Side-chain changes in a nanobody against a YkgJ family protein

An aspartate in a loop of the target, a YkgJ family cysteine cluster protein from Ignicoccus, is met by four side chains of the starting nanobody. Nearby lie nonpolar strand residues and a helical face that mixes charged and hydrophobic groups. All structures and outcomes here are computed, and none has been confirmed by experiment.

Target sequence: MERYKTIKVDSKFRFKCTRRAFCCRGGPNVSLTVHDLIRIAKFLKKDWRELIPTYVKVIVADFVPFLALRGVRGECVFLRKGEEGYECEIYPVRPYRCKLYPIIPKAIGSEEVYLDLKCPGLWEGPEKGVPKESLERYYKEVKEHYEIIMKYILQGLEPEEALEKAVEELWSRVEPVEDEGLPP

Starting nanobody: QVQLVESGGGLVQPGGSLRLSCAASGSDDYPLMAGWYRQAPGKQRELVAHIFDPDLIFYADSVKGRFTISRDNAKNTVYLQMNSLKPEDTAVYYCNEIWSPIPDLFGPDGDGISSWGQGTQVTVSS

The two are predicted to dock like this:
């Protein structure tokens, strides 16, 4: 059974969010950039280091630190169940991966993306295009994240130290973004 | 699962050149990052060069100006051109690739990260 369908970035498809929160329940960890981490920290009015024990995990692979949201029993740590359905505590500053869901970025510069076929809102509602501007902003943030991280890694810093320096370098430059990604 | 095979090592005199190859199989079209690493006897594995598509290339200070990393996406192969080789370049050289933003990259098993291969020995001696 295929979970993902490859489509071109100039494609159209029908989509309506059904608020069943499949993107937040039982799925893989959501990857973050340092930009996402900073926006979340500013929104919650917390020191970004406070996010690591509870909300964000750091995964070190091949000397490179990666960031992901934590889950509890397969559900995102920010998921809440309200009277009208599921809600995200950090919706205005949700990671770009969440802003783009059910679109899954494939590779930087690719003319293709994936659609997560498990999303119950696919093929329903109005016709939508891939939000190219949001996808490009995501790619720019991913590229900047690694550019800054690798600069510090190559200077001899440990992965976690490189992350700290990246947050320090970017902190004042990252502002809340009114980018809806793929509209509901 | 991505499988990587390093080749192109050998014995060379100081000042010589070698070209290492890293062939990948079972991979998607477009890895996020590929790199070369080396480990000398009794030392920790160290980063030599990374290429982060489309145009970001990073080198360790010890090899800048002498080594060049490149990628041929049509052949799914990453190269390391090593010029002006020195005895201190003697090591086993490994390649690795990180596949992101592939779906499920950060799942329990980290499936978007290739495993280390056997490497290829480079020996620079007079």
């Amino acid at each position: 059974m295929e979970r993902y369908k490859t489509i071109k970035v100039d494609s159209k498809f029908r989509f309506k969010c059904t608020r069943r929160a499949f993107c937040c329940r039982g799925g893989p960890n959501v990857s973050l950039t340092v930009h996402d981490l900073i926006r979340i920290a500013k929104f919650l009015k917390k020191d970004w280091r406070e996010l690591i024990p509870t909300y964000v995990k750091v995964i070190v692979a091949d000397f490179v630190p990666f960031l992901a949201l934590r889950g509890v029993r397969g559900e995102c740590v920010f998921l809440r169940k309200g009277e009208e359905g599921y809600e995200c505590e950090i919706y205005p500053v949700r990671p770009y991966r969440c802003k783009l869901y059910p679109i899954i970025p494939k590779a930087i510069g690719s003319e293709e993306v994936y659609l997560d076929l498990k999303c119950p809102g696919l093929w329903e509602g109005p016709e939508k295009g891939v939000p190219k501007e949001s996808l490009e902003r995501y790619y720019k943030e991913v590229k900047e994240h690694y550019e800054i991280i690798m600069k510090y890694i190559l200077q001899g810093l440990e992965p976690e130290e490189a992350l700290e320096k990246a947050v320090e370098e970017l902190w004042s430059r990252v502002e809340p973004v009114e980018d809806e990604g793929l509209p509901p | 699962q991505v499988q990587l095979v390093e080749s192109g090592g050998g014995l060379v005199q100081p000042g010589g050149s070698l070209r290492l190859s890293c062939a990948a199989s079972g991979s998607d079209d477009y890895p996020l990052m590929a790199g070369w690493y080396r480990q000398a006897p009794g030392k920790q594995r160290e980063l030599v060069a990374h290429i982060f598509d489309p145009d970001l290339i990073f080198y360790a200070d010890s090899v800048k100006g002498r080594f060049t990393i490149s990628r041929d996406n049509a052949k799914n192969t990453v190269y390391l051109q090593m010029n002006s080789l020195k005895p201190e370049d003697t090591a086993v050289y490994y390649c690795n690739e990180i596949w992101s933003p592939i779906p499920d990259l950060f799942g329990p098993d980290g499936d978007g990260i290739s495993s280390w291969g056997q490497g290829t020995q480079v020996t620079v001696s007079s």

Numbering is sequential along each chain and follows no antibody scheme. The aspartate is target D62, contacted by binder Y37, N96, I98 and W116. Every change is made in the binder, on the best design so far.

The first candidate is F58→H in CDR2, where phenylalanine rests against target E147, M150 and L154. Predicted binding goes down. The model cannot place the variant with confidence, so its contacts are unknown. A smaller, more polar ring probably covers the methionine and leucine less well.

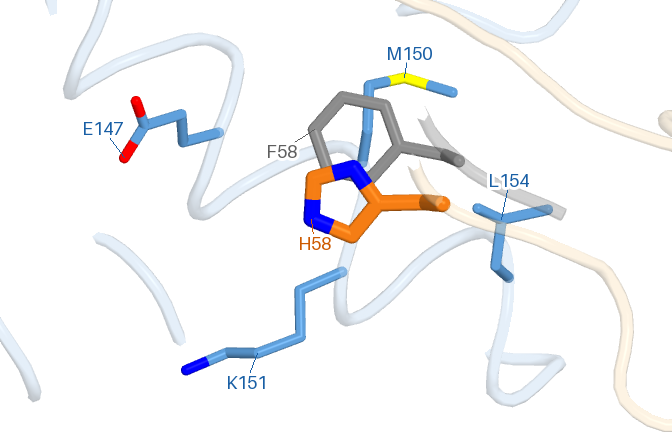
F58→H near target E147, M150 and L154, with the old side chain gray, the new one orange and target residues blue. Dashes in these pictures mark polar contacts in a single prediction; only those that persist from model to model count as bonds in the text.

F52→Y adds a hydroxyl to a CDR2 ring that touches target I108, V142 and Y146. Relative to the starting design, the modelled interaction is weaker. No reliable pose emerges, but this largely nonpolar patch may offer the hydroxyl neither room nor a partner.

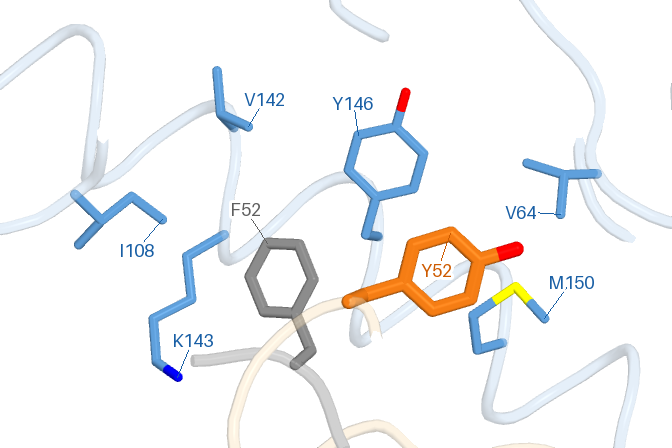
F52→Y among target I108, V142 and Y146.

L56→Y replaces a CDR2 leucine lying against target K143 and E147. The complex shows impaired predicted binding. Its arrangement is uncertain, and the long, rigid ring may fit poorly against the helix.

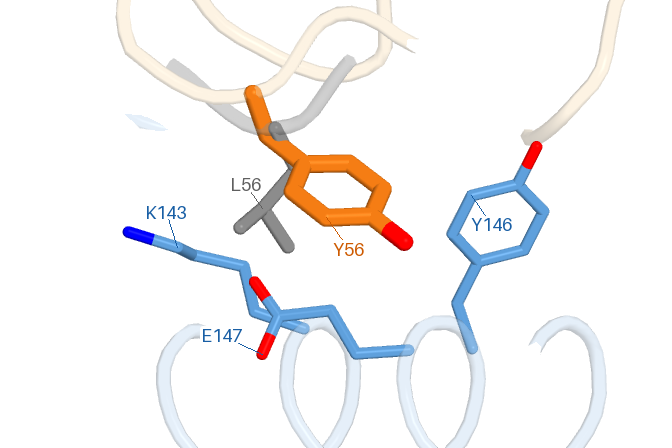
L56→Y beside target K143, Y146 and E147.

L56→K puts a positive charge in place of the same leucine. The target is expected to be bound less well than by the starting design, again without a dependable pose. Lysine could pair with E147 but would also approach K143. Taken together, the two changes suggest that a compact nonpolar side chain suits this position.

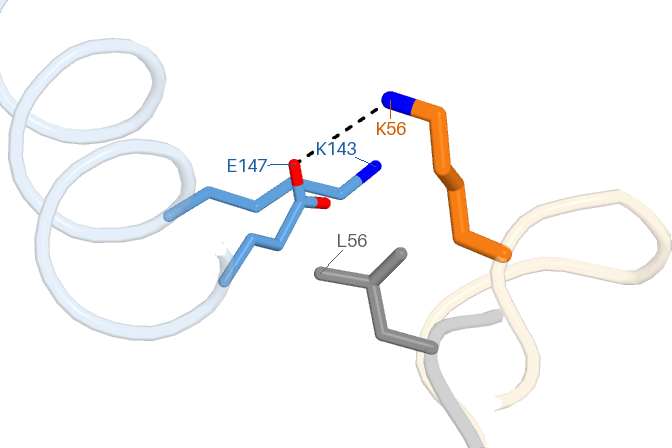
L56→K beside target K143 and E147.

D55→F removes a CDR2 aspartate that forms a salt bridge with target K143. The computed effect on binding is downward. The variant has no trustworthy placement, and this change alone cannot separate the loss of charge from the added bulk.

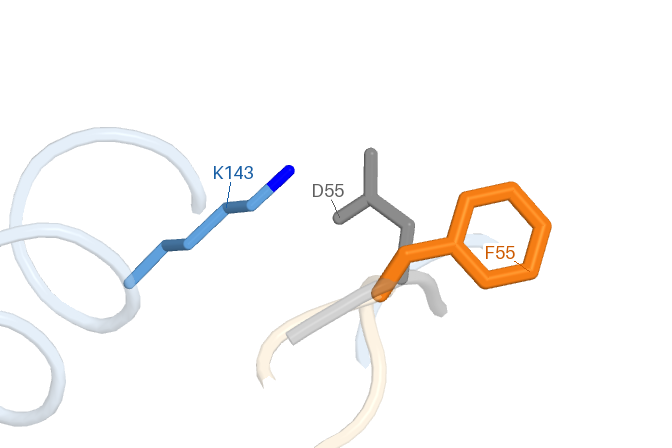
D55→F near target K143, with the variant laid onto the earlier pose.

I98→D introduces an acid into CDR3, where isoleucine contacts target D62 and F66. The predicted interaction becomes much weaker, and the model settles on no clear pose. The likely cost is twofold: the phenylalanine loses a hydrophobic partner, and a negative charge arrives next to D62.

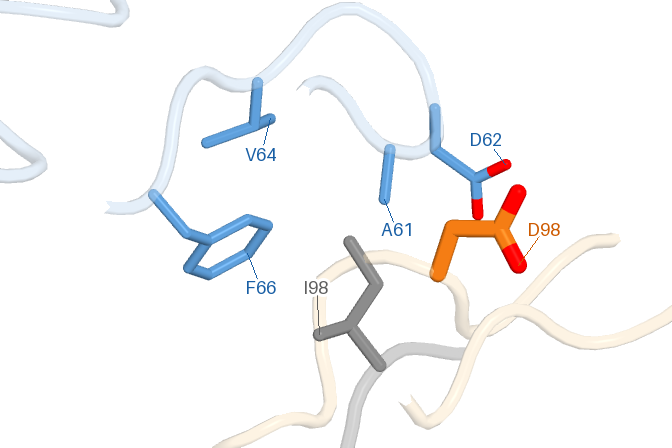
I98→D near target D62 and F66, with the variant laid onto the earlier pose.

Y59→I alters a CDR2 tyrosine that only grazes target L154. Modelled binding is impaired, and the pose is unresolved. So marginal a contact does not explain the result.

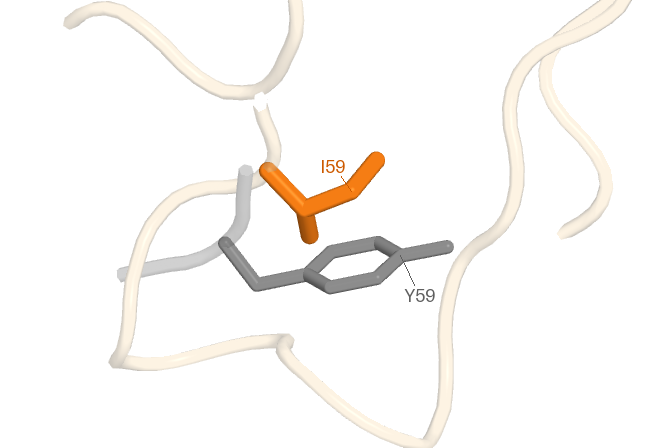
Y59→I, with no target residue close enough to be drawn.

D55→T exchanges the aspartate paired with target K143 for a small, neutral residue. The target is predicted to be bound far better than by the starting design, and this candidate becomes the best design so far.

The threonine itself only brushes target I108, but the pose shifts. Binder Y30 gains contact with target Y4, L56 with I108 and F58 with Y146. In exchange, binder M33 leaves target V64, F58 leaves L154 and I98 leaves F66. The benefit seems to come from this new seating, which a small residue may allow and phenylalanine may not. The salt bridge appears dispensable.

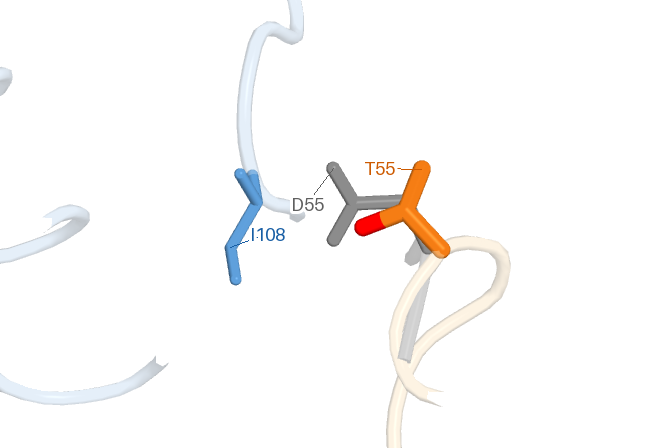
D55→T near target I108, with the old binder laid onto the new pose.

D104→N neutralizes a CDR3 aspartate that hydrogen-bonds to target S31 and forms a salt bridge with R97. Predicted binding is essentially level, and the change is not kept. Asparagine hydrogen-bonds to both residues, while the backbones of binder F106 and G107 gain hydrogen bonds to target S31 and Y146, respectively. These bonds may make up for the lost charge pair.

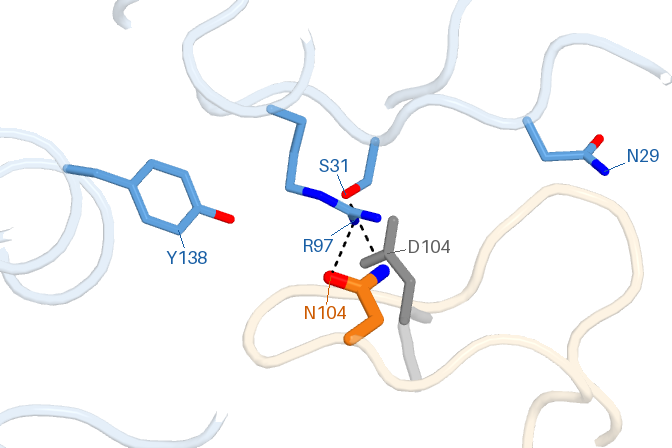
D104→N beside target S31 and R97.

F52→P replaces the CDR2 ring that, in the current pose, rests on target Y146. The modelled interaction is stronger, and the change is carried forward together with D55→T. Proline keeps the Y146 contact. Elsewhere, binder P54 meets target A107, and binder D109 forms salt bridges with target R3 and K118. Proline restricts the backbone and takes little space, so it may shape CDR2 in a way that lets other parts of the binder settle.

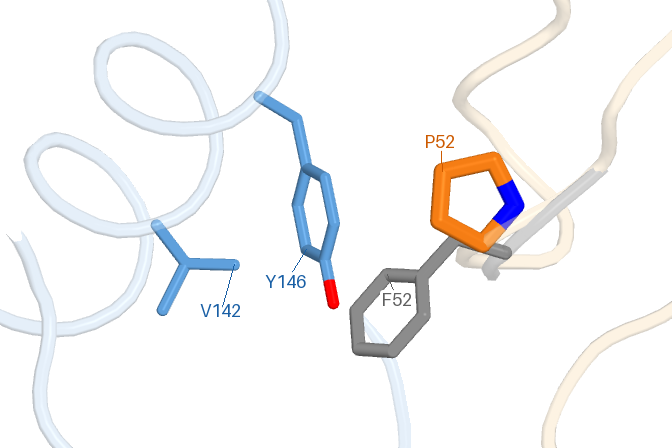
F52→P beside target V142 and Y146.

I102→D places a charge in CDR3 where isoleucine lies against target Y4. The complex shows greatly impaired predicted binding. The aspartate makes only glancing contact with target R97 and I104, and the pose moves. Binder G107 gains a backbone hydrogen bond to target N29, but binder P103 loses target Y114, D104 loses its bond to S31, and L105 loses F66. The isoleucine probably acts as a hydrophobic anchor for this stretch of the loop.

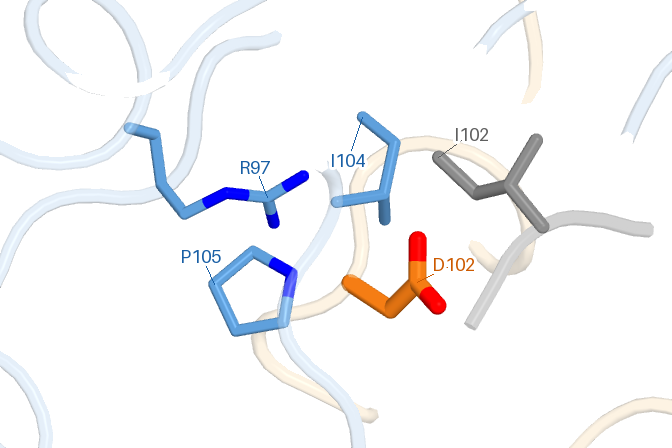
I102→D near target R97, I104 and P105, with the old binder laid onto the new pose.

G107→Y adds a large side chain to a CDR3 glycine whose backbone hydrogen-bonds to that of target N29. The target is expected to be bound less well than by the best design so far.

The tyrosine reaches target N29, S31, I59, F66 and A68, and binder L105 gains target P105, K106 and A107. However, the pose shifts, separating binder L47 from target L154, P54 from A107 and I102 from Y4. The ring seeks much the same surface that binder F106 uses, so its new contacts may come at the price of a displaced loop.

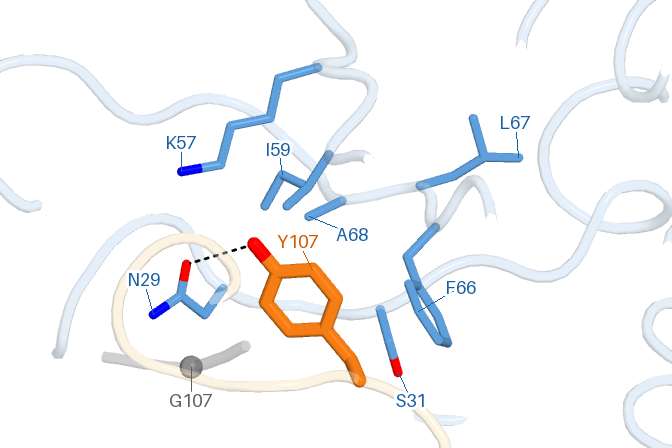
G107→Y among target N29, S31, I59, F66 and A68, with the old binder laid onto the new pose.

Y59→I is now tested alongside T55 and P52, with the tyrosine still at the very edge of target L154. Computed binding falls steeply, and no credible pose is found. The contacts again offer no explanation, although the tyrosine may support the nanobody's own structure.

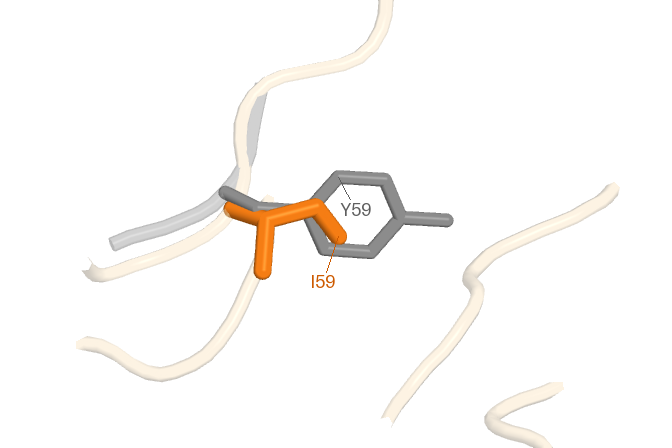
Y59→I on the design carrying T55 and P52, with no target residue near enough to be drawn.

D53→E lengthens a CDR2 acid that touches target A107 and I108 and hydrogen-bonds to the I108 backbone. The predicted interaction is neither appreciably stronger nor weaker, so aspartate stays. Glutamate retains the hydrogen bond and the I108 contact, though not the one with A107. Either chain length appears able to reach the backbone.

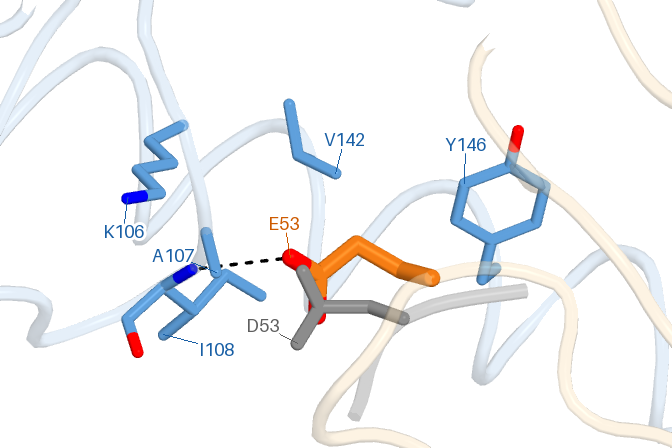
D53→E beside target A107 and I108.

F58→V shrinks the CDR2 side chain that now spans target Y146, E147 and M150. Modelled binding is severely impaired, and the variant's position cannot be established. Valine is nonpolar but probably too short to cover this face. With the histidine result, this points to a need for both size and hydrophobicity.

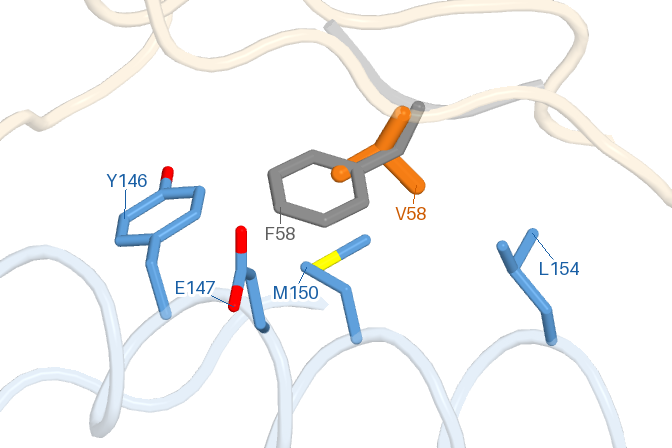
F58→V facing target Y146, E147, M150 and L154.

P52→I replaces the proline resting on target Y146 with a branched side chain. The target is predicted to be bound far less well. Isoleucine still touches Y146, but the pose changes: binder Y30 loses target Y4, M33 loses F66, and Y37 loses its hydrogen bond to the D62 backbone. Since phenylalanine, isoleucine and proline all reach Y146, proline's advantage more likely lies in loop shape than in that contact.

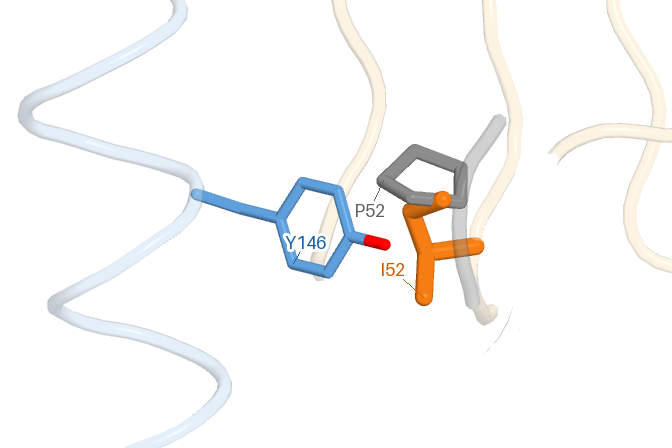
P52→I beside target Y146.

P103→M replaces a CDR3 proline nestled against target Y4, I104 and Y114. Predicted binding drops sharply. In a shifted pose, methionine lies against target T33, V142, H145 and Y146, with a backbone hydrogen bond to S31. Binder I102 trades target Y4 for I108, while P54 loses A107 and F106 loses S31. The longer, more flexible residue appears to draw the loop away from the patch that proline fits.

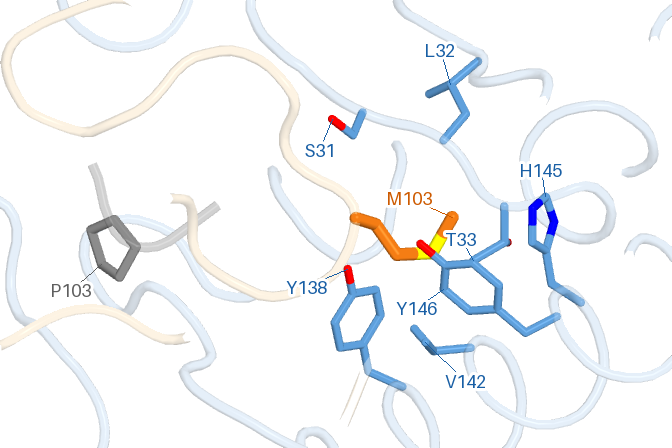
P103→M near target S31, T33, V142, H145 and Y146, with the old binder laid onto the new pose.

The best design overall carries D55→T and F52→P. It is predicted to bind far better than the starting nanobody, and its interface is modelled with confidence.

Final nanobody: QVQLVESGGGLVQPGGSLRLSCAASGSDDYPLMAGWYRQAPGKQRELVAHIPDPTLIFYADSVKGRFTISRDNAKNTVYLQMNSLKPEDTAVYYCNEIWSPIPDLFGPDGDGISSWGQGTQVTVSS

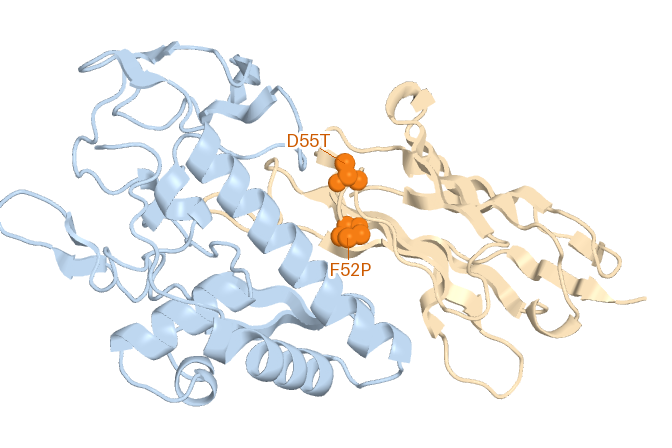
The final complex, with the target pale blue, the binder pale orange and the side chains that differ from the start as orange spheres.

The predictions favor hydrophobic cover at three places on this target. The helical face around Y146 and M150 takes a large nonpolar ring at binder position 58 and leucine at 56. Target F66 is met by binder M33, I98, L105 and F106. The patch around target Y4 and Y114 takes binder Y30, I102 and P103. Of these binder residues, Y30, M33, L105 and F106 were never varied, so their roles rest on modelled contacts alone.

Polar groups complete the modelled interface. Target D62 hydrogen-bonds with binder Y37, N96, S114 and W116, and target R3 and K118 pair with binder D109. Target S31 and R97 accept either aspartate or asparagine at binder position 104, and the I108 backbone accepts either acid at 53.

The predictions also favor small residues that appear to let the loops seat well: proline at 52, threonine at 55 and glycine at 107. They argue against acids at 98 and 102, large rings at 55 and 107, tyrosine or lysine at 56, a smaller or more polar residue at 58, methionine at 103, and isoleucine at 52 or 59.